How does a binder hold on to a surface where aromatic rings lie among charged and polar side chains? It has to cover the rings with nonpolar groups while leaving their neighbors either a hydrogen-bond partner or access to water. That is the problem posed by a site, made mostly of strands, on the ribosomal processing cysteine protease Prp from Catenibacterium.

The target sequence is: MTHVDVVYHAGQIQSIKVEGHAGQDEYGKDLACAGISTAVVGIYNMLEAKGFMKDGNLANVESGYSYFEIFNNREDYQIILETLLKILETVEYSYEQYVKINTREV

The starting binder is a nanobody: QVQLQESGGGLVEAGGSLRLSCLGSGLDDDPNSMGWFRQAPGKEREFVASIITEIDLTNYADSVKGRFTISRDNAKNTVYLQMSSLKPEDTAVYYCAGIYENVGIVWGQGTQVTVSS

Co-folded model of the target and the binder:
């Protein structure tokens, strides 16, 4: 099961954590994990290119841990992270037994 | 209420060292991550260093890489910034920040570091 935890502050994304998306042999789970892994790597690369490391933290560990968090927000970071969330929601819709998205406001 | 308090700032000659501390109070849980930022007069606040506590992953701004070290003492709810080979351009107010699961981001009030030549 891939777990996605999204934290909002003042209606804006504060952090996204994705765990358990490492490759598996089970049919359907392998497809979900591949889709999620591609999405997190793509968003990681986009944020890095935008200089995100000056304003937040990025982690992407091949064993299935990805983390995006904001210390100093910018509008473009929100658009990029909202895009990631929409992609993850799309995977969840197609593979609901393998993906769980939880959101909360702090 | 969660609060962060920086200490260890001061005046130091170029080439010297300082150790900043950031003590968290009113916290029941460890932060998800901690970071140090700095702001020089007339400039925007800039990233210095951070640590993702779950995986002990550290990150540094290029301008401080090899000179500054972030570390954490879980037992004391404290994060440190060891600064060495200090330069006049390191002069700034240094802010600690933490991201906590139940409150989000918390900022300290800052500690002044002044590096003279």
């Amino acid at each position: 099961m891939t777990h996605v935890d999204v934290v909002y502050h003042a209606g804006q994304i504060q952090s996204i954590k994705v765990e358990g998306h490492a490759g598996q042999d089970e049919y359907g789970k392998d497809l979900a994990c591949a889709g999620i892994s591609t999405a997190v790597v793509g968003i990681y690369n986009m944020l890095e290119a935008k200089g995100f490391m000056k304003d937040g933290n990025l982690a992407n560990v091949e064993s299935g841990y990805s983390y995006f968090e904001i210390f100093n927000n910018r509008e473009d970071y929100q658009i990029i992270l909202e895009t990631l969330l929409k992609i993850l929601e799309t995977v969840e819709y197609s593979y609901e037994q393998y993906v769980k998205i939880n959101t909360r406001e702090v | 209420q969660v609060q962060l308090q920086e200490s260890g700032g001061g005046l130091v000659e170029a080439g010297g060292s300082l150790r900043l501390s950031c003590l968290g109070s009113g916290l029941d849980d460890d932060p998800n991550s901690m970071g140090w930022f700095r702001q020089a007069p007339g400039k925007e606040r800039e990233f210095v260093a951070s640590i993702i506590t779950e995986i002990d992953l550290t990150n540094y701004a290029d301008s401080v890489k090899g000179r500054f070290t972030i570390s954490r003492d879980n037992a004391k709810n404290t994060v440190y910034l060891q600064m060495s080979s200090l330069k006049p351009e390191d002069t700034a107010v240094y802010y600690c920040a933490g991201i906590y699961e139940n409150v989000g981001i918390v900022w300290g009030q800052g500690t002044q570091v002044t590096v003279s030549s």

Residues are numbered sequentially along each chain, without an antibody numbering scheme. All structures and effects on binding described here are computed, and none has been checked by experiment. Each variant is compared with the parent sequence, meaning the best design up to that point.

What happens with I52K+A97F, when the binder's I52 in CDR2 rests against target N57 and Y67, and its A97 in CDR3 against target F71? The variant is far inferior by the score. It has no reliable binding pose, so a buried charge and an oversized ring are only possible explanations.

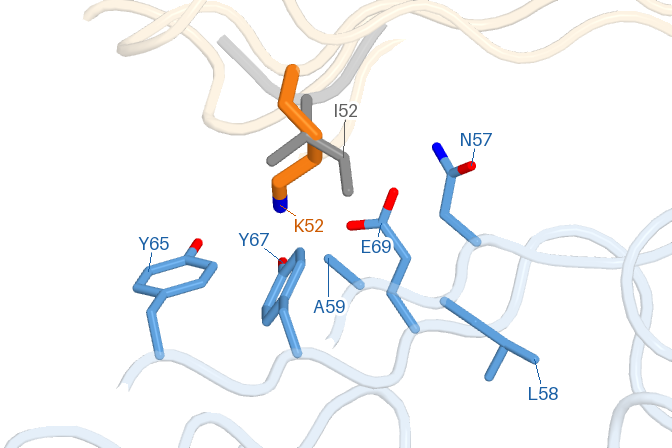
I52K is laid onto the parent's pose near target N57 and Y67, with the old side chain gray, the new one orange and target residues blue. Here and below, any dashes link polar atoms that lie close in one sampled model; the text goes by what most predictions agree on, which may be fewer bonds.

How does S33E+E54G fare, given that S33 in CDR1 hydrogen-bonds to target E69, while E54 in CDR2 forms a salt bridge with target K17 and a hydrogen bond with target Y65? By the score it is greatly inferior, and its placement is uncertain. Setting one carboxylate beside another could hurt, as could removing the salt bridge.

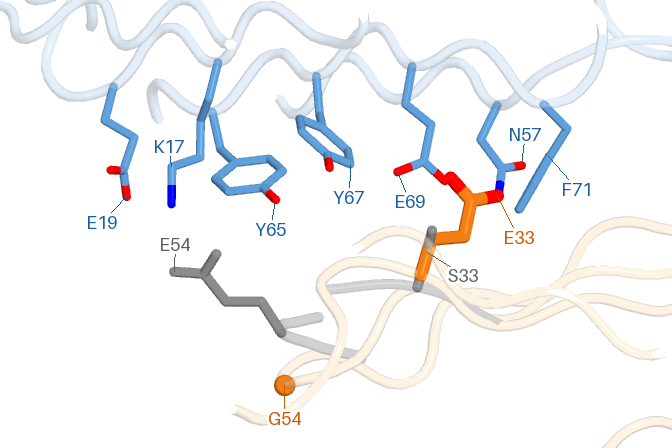
S33E+E54G is overlaid on the parent's pose beside target K17, Y65 and E69.

What about S33L+M34F, which makes that serine nonpolar and enlarges its neighbor, a methionine that only grazes target F71? This too is far inferior, with no dependable pose. Leucine cannot supply the serine's hydrogen bond, though the phenylalanine may share the blame.

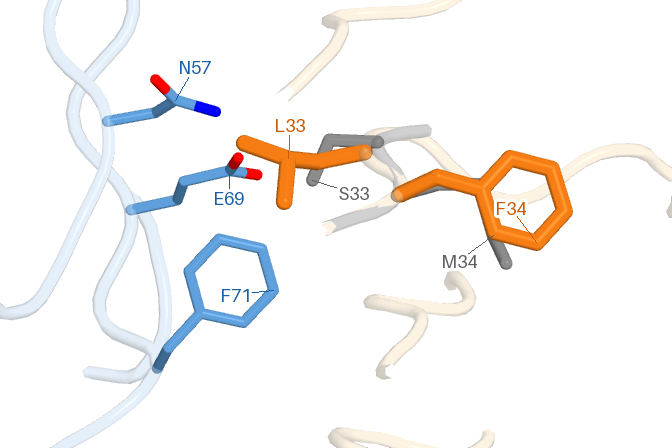
S33L+M34F is superimposed on the parent's pose near target N57, E69 and F71.

In CDR3, V103 brushes target H9 and V106, and I105 lies against target F71, so what does V103Y+I105L do? The score is essentially unchanged, and the parent sequence stays. The tyrosine finds no lasting partner, while the leucine still meets target F71, apparently doing the same job as its isomer.

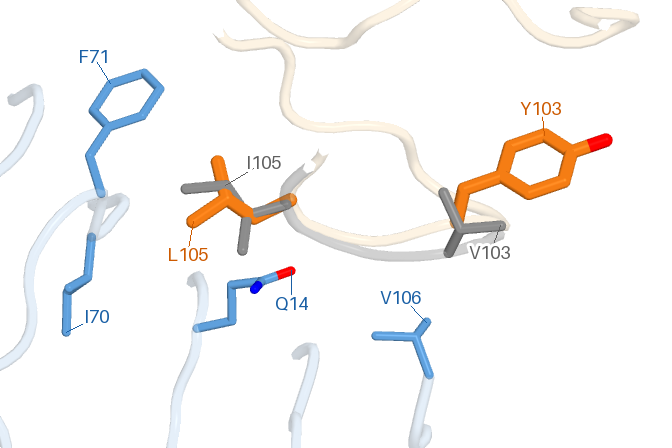
V103Y+I105L is shown with target Q14, F71 and V106.

What follows from I51V+I52L in CDR2, where I51 skims target N57 and I52 sits against target N57 and Y67? The variant is about level with the parent sequence and is not kept. V51 remains marginal, and L52 lies against target Y65 and Y67, perhaps trading one contact for a comparable one.

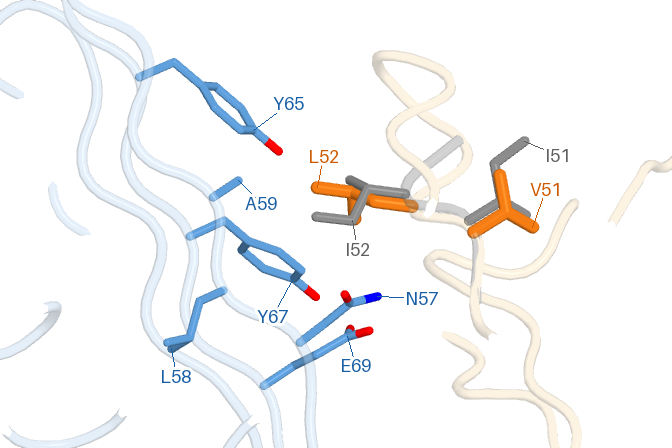
I51V+I52L appears beside target N57, Y65 and Y67.

And T53V+I105L, which changes a CDR2 threonine with no regular target partner along with the isoleucine on target F71? This variant is superior by the score and becomes the parent sequence. V53 still has no lasting contact, while L105 covers target F71 and makes a backbone hydrogen bond to target Q14. Since I105L brought no gain alongside V103Y, T53V may contribute by shaping its loop, but neither replacement is tested alone.

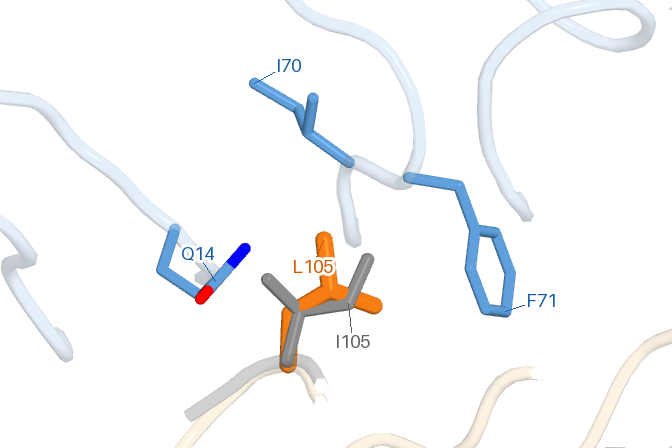
I105L is shown among target Q14, I70 and F71.

How does the binder respond to S33D+I55H, replacing the serine bonded to target E69 and a CDR2 isoleucine resting on target Y65? The result is far inferior by the score, and no trustworthy pose emerges. Aspartate plausibly repels target E69, and histidine may be a poorer cover for the tyrosine ring.

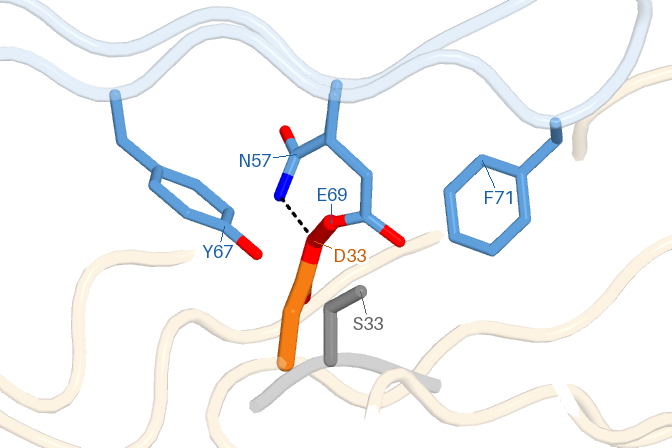
S33D is drawn with target N57, Y67 and E69.

The binder's E54 pairs with target K17 and bonds to target Y65, but also lies near the like charge of target E19. What comes of E54L+V103I, which also alters the valine grazing target V106? It is inferior by the score. L54 still leans on target Y65 but has neither polar interaction, and I103 stays peripheral. The glutamate's bonds seem to be worth more than relief from the nearby negative charge.

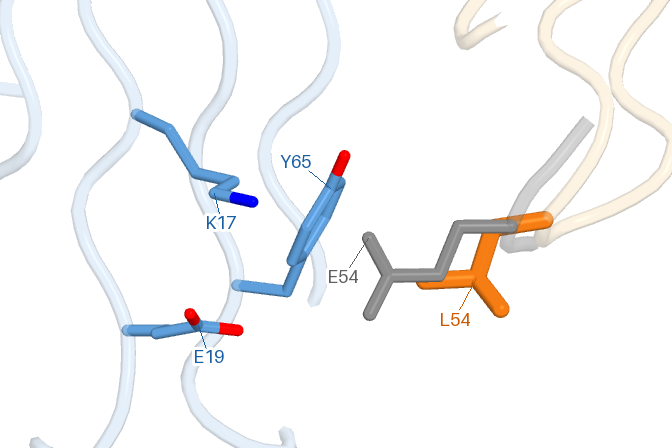
E54L is shown with target K17, E19 and Y65.

What if S33K+A97V puts a positive charge in place of the serine facing target E69, and enlarges the alanine on target F71? The variant is inferior by a wide margin and lacks a convincing pose. Opposite charges need suitable geometry to pair, and lysine may be too long here, although the valine could also interfere.

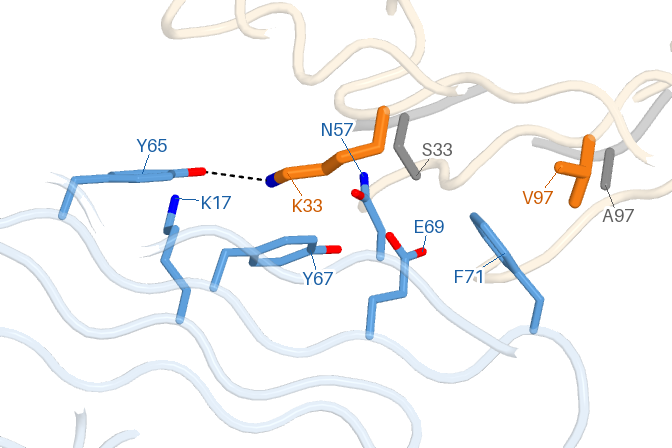
S33K+A97V appears with target Y67, E69 and F71.

How does that same alanine replacement do in S50M+A97V, where S50 of CDR2 starts out hydrogen-bonded to target N57? The score marks it as inferior. M50 presses against target N57 and F71 without the hydrogen bond, and V97 has no consistent target contact. The added nonpolar bulk apparently fails to repay what the small residues provided.

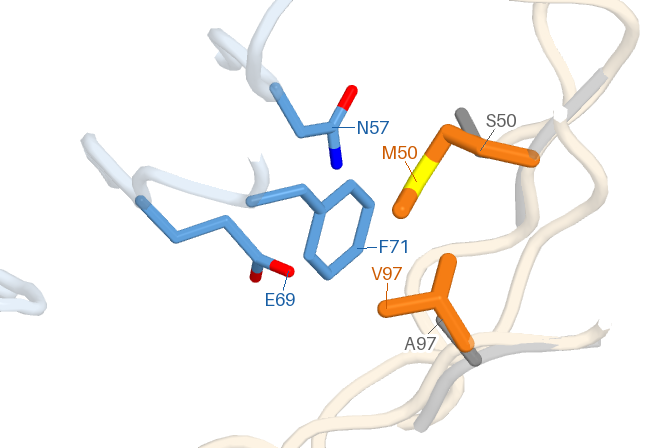
S50M+A97V is drawn beside target N57, E69 and F71.

What is the effect of S33T+I55V, adding a methyl group to the serine at target E69 and trimming the isoleucine at target Y65? This variant is inferior by the score. Yet T33 keeps the hydrogen bond and fits against target E69 and F71, and V55 still meets target Y65. The contacts do not explain the decline.

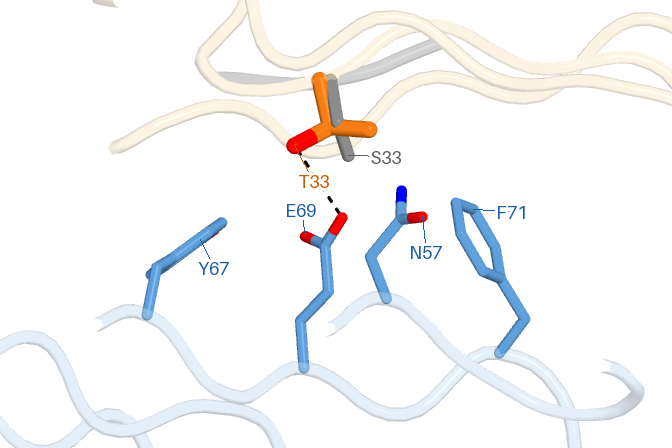
S33T is shown near target N57, E69 and F71.

G35 in CDR1 hardly reaches target F71, whereas A97 sits against it, so where does G35S+A97G lead? It roughly ties by the score, leaving the parent sequence in place. S35 contacts the ring and hydrogen-bonds to target N57, while G97 nearly loses touch with the ring. The gain and the loss may cancel.

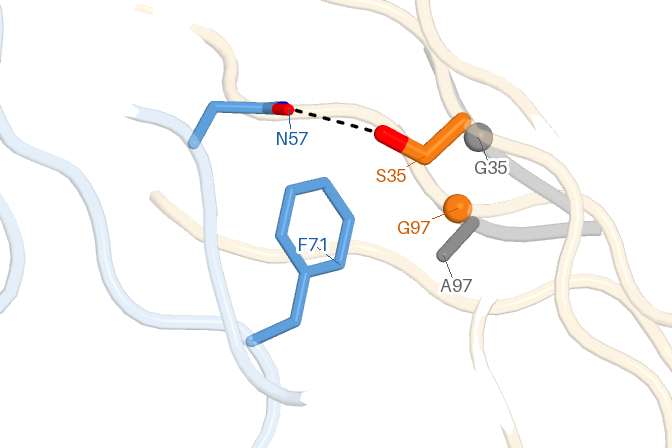
G35S+A97G appears next to target N57 and F71.

What does S33G+G104L do, removing the hydroxyl bonded to target E69 and giving a side chain to a CDR3 glycine that skims target Q14 and V106? It is far inferior by the score. G33 only brushes the target, and the binder's L105 loses its backbone bond to target Q14. New contacts, from L104 to target H9 and from I52 to target A59, seem unable to offset the lost bonds or a change in loop shape.

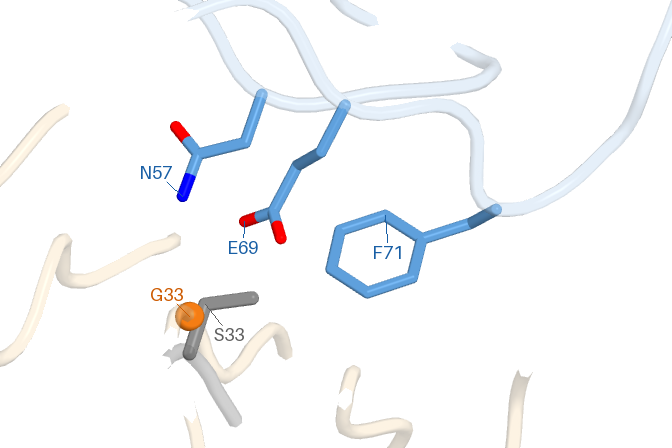
S33G is drawn with target N57, E69 and F71.

How about S33N+L105F, offering target E69 an amide in place of a hydroxyl, and target F71 a ring in place of leucine? By the score the variant is greatly inferior, with no reliable pose. Asparagine can donate a hydrogen bond but may have the wrong reach, and phenylalanine may crowd its surroundings.

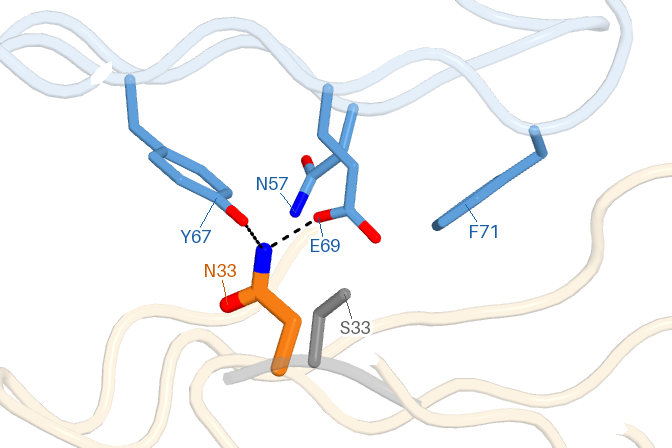
S33N is shown beside target N57, Y67 and E69.

What results from M34A+V103T, at two binder positions that only graze target F71 and V106, respectively? The variant is superior by the score, and both replacements pass into the parent sequence. A34 and T103 touch those residues just as lightly, so direct contacts offer no explanation. Position 34 usually points into the nanobody's core, which makes a subtle shift of CDR1 one possibility.

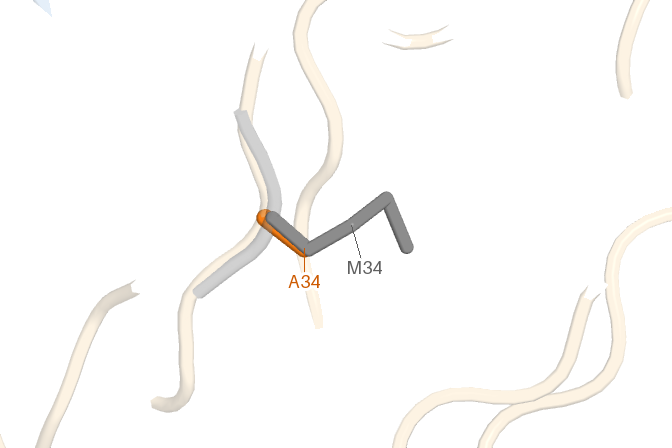
M34A is shown with no target residue close enough to be drawn.

In CDR3, I99 lies across target E69 and F71, and L105 also meets F71, so how does I99A+L105F turn out? It proves far inferior by the score. A99 scarcely reaches the target, and although F105 contacts target F71, the binder's A97 and W107 no longer pack against it. The cluster around that ring seems to come apart, through lost bulk at one position, added bulk at the other, or both.

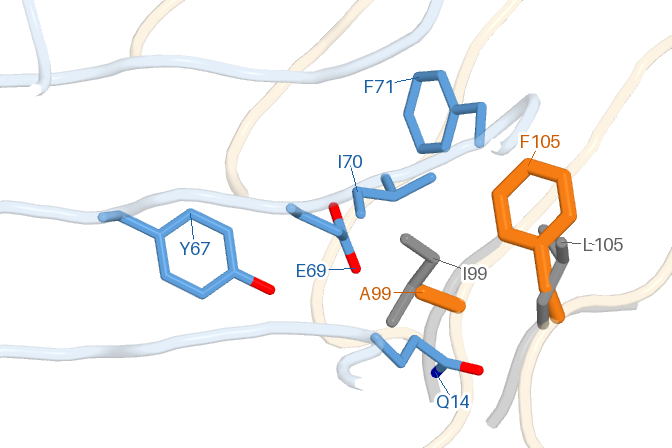
I99A+L105F appears with target Q14, E69 and F71.

What happens when G35I+I55F enlarges both the glycine just within reach of target F71 and the isoleucine on target Y65? The outcome is inferior by the score. I35 meets target F71, F55 spans target V61 and Y65, and the binder's F47, I52 and N59 gain contacts. However, its E54 loses the salt bridge to target K17, and its A97 and I99 come off target F71. The larger side chains probably shift the binder away from more useful interactions.

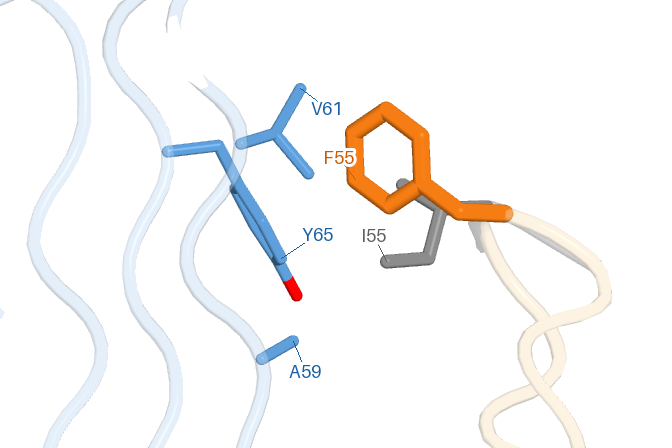
I55F is drawn near target A59, V61 and Y65.

How does A34I+I52M compare, changing the alanine that brushes target F71 and the isoleucine against target N57 and Y67? It is inferior to the parent sequence by the score. I34 has no persistent target contact, while M52 keeps both partners and adds target A59. These contacts leave the decline unexplained, though a poorer internal fit at position 34 or methionine's flexibility could contribute.

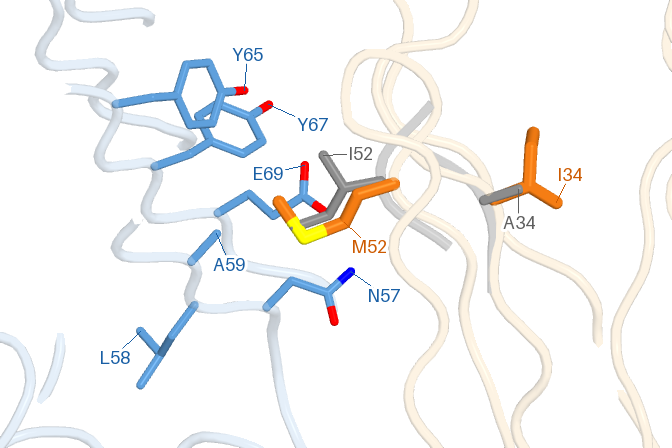
A34I+I52M is shown with target N57, A59 and Y67.

The best design overall carries M34A+T53V+V103T+I105L. It is far superior to the starting nanobody by the score, and its interface is predicted with moderate confidence.

Its sequence is: QVQLQESGGGLVEAGGSLRLSCLGSGLDDDPNSAGWFRQAPGKEREFVASIIVEIDLTNYADSVKGRFTISRDNAKNTVYLQMSSLKPEDTAVYYCAGIYENTGLVWGQGTQVTVSS

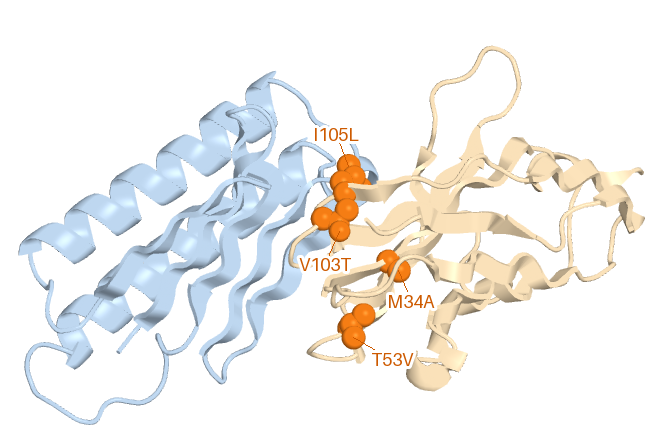
The whole final complex is shown with the target pale blue, the binder pale orange and the side chains that differ from the start as orange spheres.

The predictions favor a binder that surrounds target F71 with closely fitted nonpolar side chains: aromatic F37 and W107 from the framework, with small A97 and aliphatic I99 and L105 from CDR3. A second patch sets the binder's I52, I55 and L57 against target Y67, Y65 and A59, respectively, with leucine apparently tolerated at position 52. The binder's F47 and N59 rest on the target's helical K54 and M53.

Among the binder's polar residues, the predictions favor a small hydroxyl at S33 for target E69 and another at S50 for target N57. Every variant that replaces S33 is inferior, least severely the one with threonine, although each also carries a second replacement. Acidic E54 and E101 form modeled salt bridges with target K17 and R104, though E101 is never varied.

The changes to avoid appear to be charge, bulk or loss of the hydroxyl at binder position 33, loss of the acid at 54, and crowding or hollowing out the cluster around target F71. More contacts alone do not mean better predicted binding. The favored design keeps its central interactions, with a conservative replacement at 105 and alanine, valine and threonine at positions 34, 53 and 103, which hardly meet the target at all.